Side-chain swaps in a minibinder against a DUF4303 protein

The target is a DUF4303 domain-containing protein from Alloalcanivorax. Its site is built mostly from loops and helices, with acidic side chains set among small nonpolar patches and accessible backbone groups.

Target sequence: MMADIAELQREIYEAIRAVKKQLDASLGDDPLFGFALGTDDDVRGVHHIAASESWVESNKVDYPEIGFVFTDWEQAGDDEAFAPISNRFRELMDMEYANSQDWGAARDQRFELLVRALIDCRKDGVFAATTLLDVGSTDPSEHMERLEMQAIERLNAPAMADRLAEALCLEAYRTGSS

Starting binder, 76 residues: SEFFDDVDIDVDELSDEELEEELADLALEYGEYEGIDDAEDFRDFFLDHANIYLRYAREKGIEIMMRRLHNIYRYR

Predicted complex (target, then binder):
Amino acid sequence: MMADIAELQREIYEAIRAVKKQLDASLGDDPLFGFALGTDDDVRGVHHIAASESWVESNKVDYPEIGFVFTDWEQAGDDEAFAPISNRFRELMDMEYANSQDWGAARDQRFELLVRALIDCRKDGVFAATTLLDVGSTDPSEHMERLEMQAIERLNAPAMADRLAEALCLEAYRTGSS
Amino acid sequence: SEFFDDVDIDVDELSDEELEEELADLALEYGEYEGIDDAEDFRDFFLDHANIYLRYAREKGIEIMMRRLHNIYRYR
Repeated sequence: MMADIAELQREIYEAIRAVKKQLDASLGDDPLFGFALGTDDDVRGVHHIAASESWVESNKVDYPEIGFVFTDWEQAGDDEAFAPISNRFRELMDMEYANSQDWGAARDQRFELLVRALIDCRKDGVFAATTLLDVGSTDPSEHMERLEMQAIERLNAPAMADRLAEALCLEAYRTGSS
Repeated sequence: SEFFDDVDIDVDELSDEELEEELADLALEYGEYEGIDDAEDFRDFFLDHANIYLRYAREKGIEIMMRRLHNIYRYR
């Protein structure tokens, strides 16, 4: 009864496209500055958080890094498009708990599906090359911050990834003893 | 913000244990100032994640750390 990994990745991709279409309609002439998928420390679900260019411009006077910190952006989404995916993530998690001790690998795979879906969206032109993309936990842990550091390097050009790492306090995961 | 104008905590001088205690007290005061529905739960959320937020405070300062804590708390 578990969905194929490729099918789940496609479902996430289509949810992102649907949300992006809604954002385009609501933002009108105000371009999207950044788009992030938010999750939790167990990757039990997914929601989106977005920032428009005008919103970032208005807020950066008092907080110059605001455009690079997705948890501080204007809106945590009320995003029905992700509800089926979040339900499926919780179902997978419940099964893994009941049947497996390799909880961490399964959590990390769900995180990877989010990153791959955004990569595919960028490849297909859903997001402009300049749109900042991120995937991260809104319930932070060292492990999830390491995953986010890897994700921003895969999702963004190197200069943008460097800006994100500095703003999000992720530089330690590049230069740490491990 | 006016709340942070009177905060006098040296994030670089204090030990982790001292800074955690000071920032936990500050988080309670901040929660009350901002009208967070359960300011004690807000402080406890900081404590549950203290290793992360102590690093944020040392790297970005207390106001930015507290803003991030508050925004993340709202996602709960």

Every structure and binding effect described here is a prediction, and nothing has been measured.

The binder meets the site with its third and fourth helices. Helix 3 runs from the target's D139 and P140, past E145, to C169, while helix 4 lies across the target's Y63, V69, T71 and D72. Each design is made from the best one so far, the incumbent, and compared with it. All swaps are in the binder.

1. Swapping R to I at position 68 gives a far poorer predicted binder. On helix 4, R68 hydrogen-bonds to the target's Y63 and the backbone of A167, and rests against V69. Isoleucine is shorter and its side chain cannot donate hydrogen bonds, which may be why the variant cannot be placed reliably on the target.

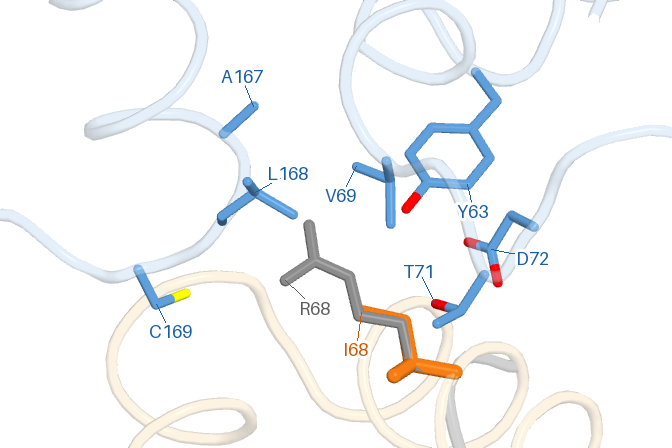
R to I at position 68, overlaid on the earlier pose, with the old side chain gray, the new one orange and target residues including Y63, V69 and A167 blue. Each close-up shows one of several predicted models, with close polar atoms joined by dashes; some don't hold up in repeat predictions, and the text doesn't count them.

2. With H to R at position 49, the design ranks higher and becomes the incumbent. On helix 3, H49 hydrogen-bonds to the target's D139 and the backbone of P140, whereas R49 forms a salt bridge with D139. A full positive charge probably suits this aspartate better. Nearby, the binder's I52 and Y53 leave the target's P140, and I52 picks up the target's E142.

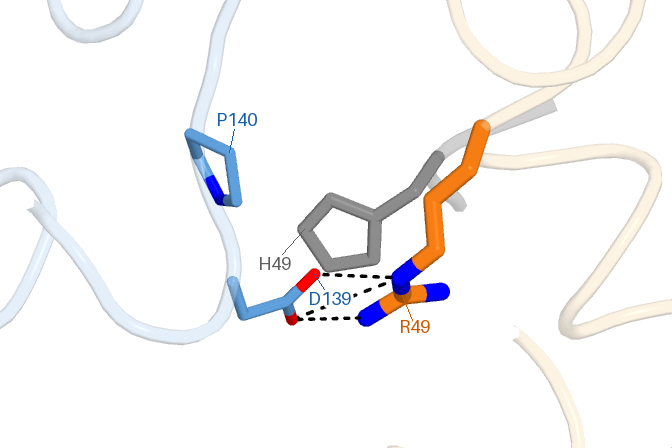
H to R at position 49, beside target residues D139 and P140.

3. Pairing R to L at position 49 with E to Q at position 59 comes out far behind in the prediction. In the incumbent, R49 pairs with the target's D139 and E59 touches its C169; the variant has no dependable placement. Leucine cannot keep the salt bridge, a plausible cause, though this design alone cannot separate the swaps.

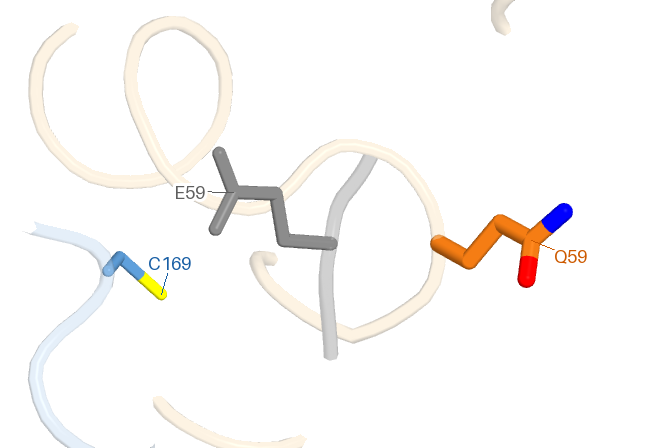
E to Q at position 59, overlaid on the earlier pose near the target's C169.

4. The swaps I to V at position 52 and K to L at position 60 together rank far lower, and the binding geometry becomes uncertain. Valine offers less surface where I52 meets the target's S141, E142 and E145. Leucine lacks the amine through which K60 engages the target's E65 and the backbone of E166. Either loss could matter.

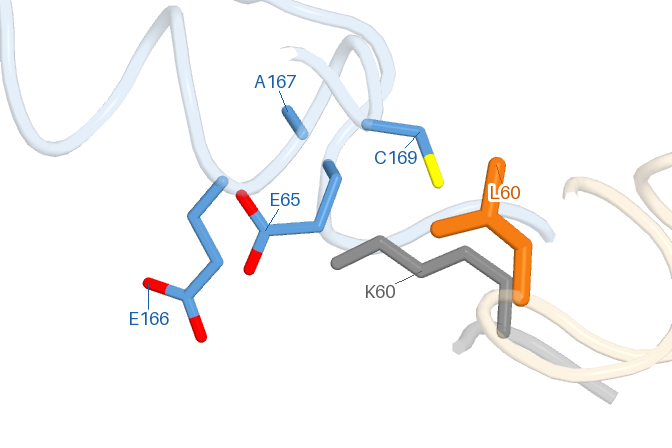
K to L at position 60, with target residues E65, E166, A167 and C169.

5. On its own, R to I at position 49 makes a much poorer predicted binder, with no convincing docked arrangement. Isoleucine puts a branched hydrocarbon where arginine answers the charge of the target's D139. Since nothing else changes, this suggests that the aspartate needs a polar partner here.

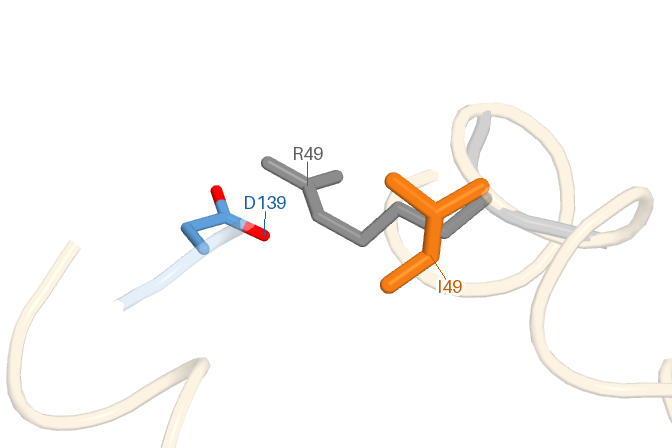
R to I at position 49, superimposed on the earlier pose beside the target's D139.

6. Combining E to K at position 59 with I to L at position 72 ranks far lower. The first swap reverses a charge beside the target's C169, and the second reshapes a helix 4 side chain that touches its D139. The modelled complex is too uncertain to show which is responsible.

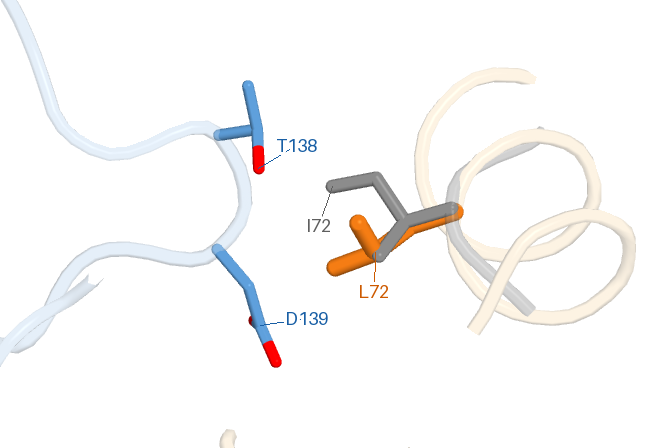
I to L at position 72, overlaid on the earlier pose near target residues T138 and D139.

7. The design with I to M at position 52 and E to V at position 59 falls well behind in the prediction. Methionine is longer and more flexible than the isoleucine lying against the target's S141, E142 and E145, while valine has less reach toward its C169 than glutamate. Without a trustworthy placement, both remain only possible causes.

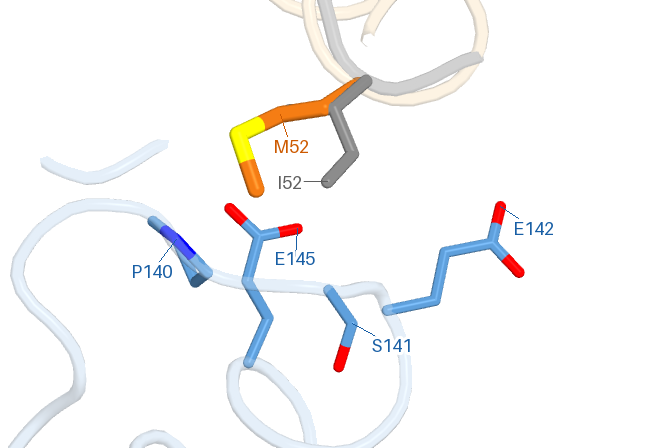
I to M at position 52, set on the earlier pose with target residues P140, S141, E142 and E145.

8. Changing K to R at position 60 yields a far poorer predicted binder, whose position on the target is unresolved. K60 forms a salt bridge with the target's E65, hydrogen-bonds to the backbone of E166 and fits against A167 and C169. Arginine keeps the charge, so the likely difficulty is fitting its longer, broader head group where the compact amine sits.

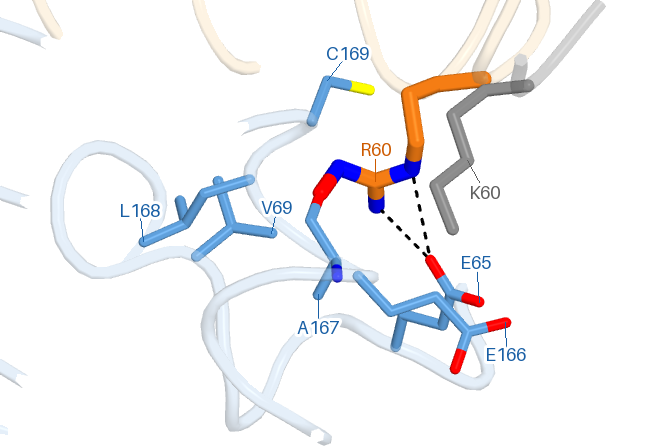
K to R at position 60, among target residues including E65, E166, A167 and C169.

9. Together, Y to I at position 56 and E to Q at position 59 come out ahead in the prediction, and both carry forward. Y56 hydrogen-bonds to the target's E145 and leans on C169. I56 gives up that bond, but it and Q59 both stay against the target's C169. A compact nonpolar group may fit better, or shedding a negative charge may help near an acidic surface; neither effect is isolated.

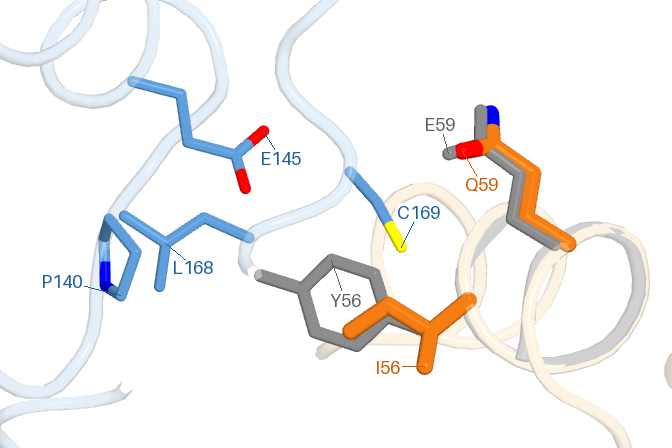
Y to I at position 56 and E to Q at position 59, with target residues P140, E145, L168 and C169.

10. With I to N at position 52 and K to R at position 60, the design ranks far lower and has no reliable binding mode. Asparagine replaces the hydrocarbon resting on the target's E142 and E145 with a polar amide. The swap at 60, facing the target's E65 and E166, is very costly alone in design 8, so little can be concluded about asparagine.

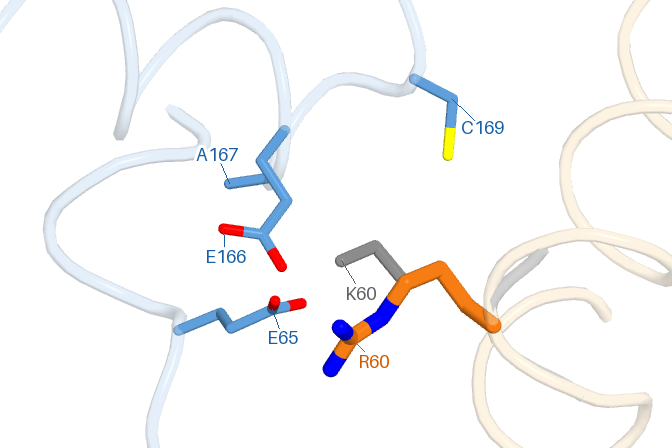
K to R at position 60, overlaid on the earlier pose with target residues E65, E166, A167 and C169.

11. Swapping F to W at position 45 and I to R at position 72 gives a better predicted binder, which takes over as incumbent. F45 has no consistent partner, but the larger W45 reaches the target's D139. Position 72 trades its contact with that aspartate for the target's T71, T138 and P140. The binder's I64 also gains the target's Y63, and its Y75 gains H47 and T138, although R68 loses a salt bridge to the target's E65. Broader packing plausibly explains the gain, which belongs to the pair.

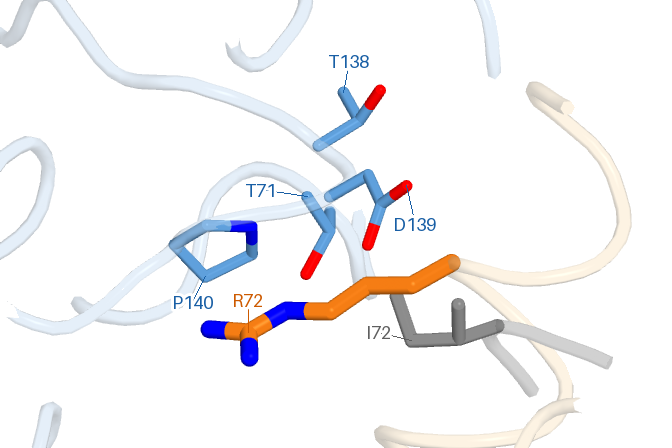
I to R at position 72, with target residues T71, T138, D139 and P140.

12. The combination of R to F at position 55 and R to V at position 68 comes out far behind in the prediction, with no credible placement. R55 forms a salt bridge with the target's E145 and hydrogen-bonds to Y173 and the backbone of C169. R68 ties into the target's Y63 and A167. Neither nonpolar replacement can supply those bonds, though the cost at position 55 alone is unknown.

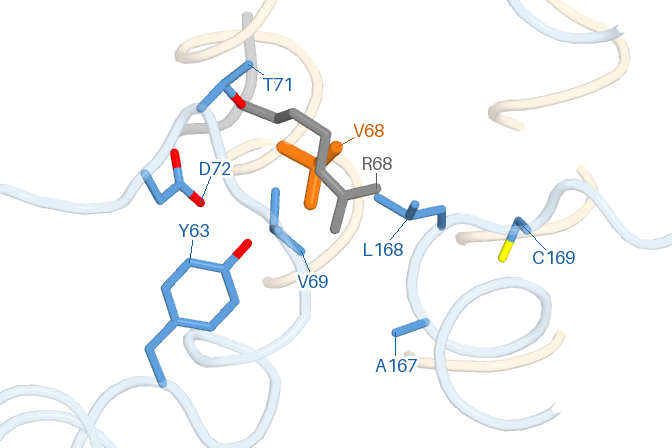
R to V at position 68, among target residues including Y63, V69 and A167.

13. Making N to D at position 51 with I to F at position 52 ranks lower. N51 hydrogen-bonds to the target's E142, whereas D51 holds no lasting contact, perhaps because the like charges repel. F52 keeps the target's E145 but exchanges E142 for P140, and the binder's W45 comes away from the target's D139. Charge, bulk or both could be responsible.

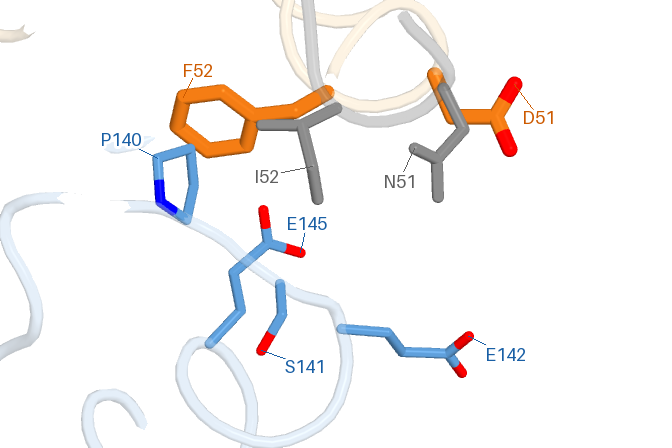
N to D at position 51 and I to F at position 52, with target residues P140, S141, E142 and E145.

14. The swap of I to L at position 56 produces a much poorer predicted binder. Both side chains touch the target's C169, and the binder's R68 even regains its salt bridge with the target's E65. The contacts do not explain the drop, though the different branching may matter.

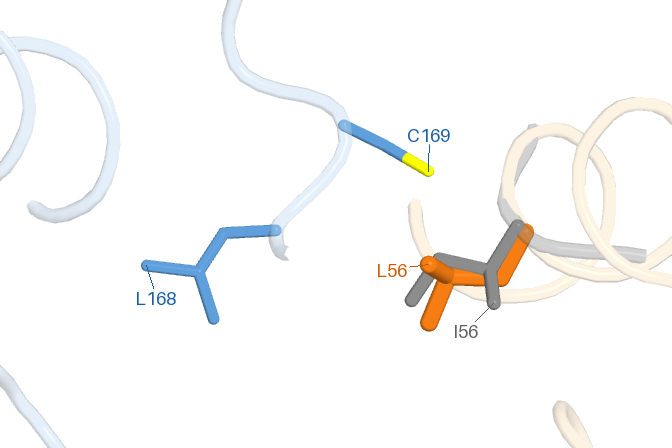
I to L at position 56, beside target residues L168 and C169.

15. With R to M at position 67 and N to I at position 71, the design ranks far lower. R67 only grazes the target's Y63 and D72, while N71 hydrogen-bonds to that aspartate. Both new side chains lie against the target's Y63, but I71 meets D72 without a hydrogen bond, which may be costly for a carboxylate. The binder's W45, I52 and I64 also lose contacts, and the two swaps cannot be judged separately.

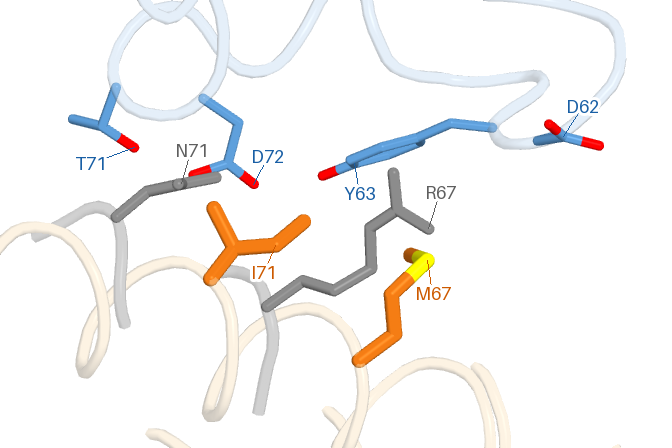
R to M at position 67 and N to I at position 71, with target residues D62, Y63, T71 and D72.

The best overall is design 11, which ranks far above the start and has a confidently predicted interface. Its accumulated swaps give it W45, R49, I56, Q59 and R72.

Final binder: SEFFDDVDIDVDELSDEELEEELADLALEYGEYEGIDDAEDFRDWFLDRANIYLRIARQKGIEIMMRRLHNRYRYR

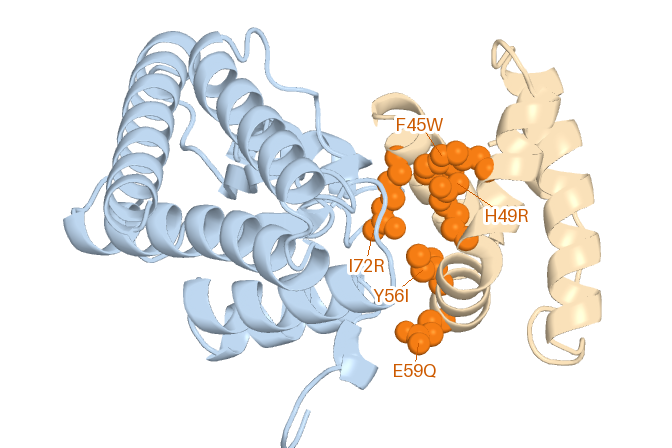
The final complex, with the target pale blue, the binder pale orange and side chains that differ from the start as orange spheres.

Against this target, the predictions favor positive charges and hydrogen-bond donors of the appropriate shape. On helix 3, that means arginine at 49 for the target's D139 and lysine at 60 for its E65 and E166 backbone. On helix 4, it means arginine at 68 for the target's Y63 and A167 backbone. The binder's N51, R55 and N71 also look worth keeping opposite the target's E142, E145 and D72, though each is changed only alongside another swap.

Around these polar anchors, the predictions favor isoleucine at 56 with glutamine at 59, and tryptophan at 45 with arginine at 72. Isoleucine remains the safest choice at 52, on evidence from paired swaps only. They disfavor replacing the anchors with hydrocarbons, and even the conservative choices of arginine at 60 and leucine at 56 carry a large predicted cost.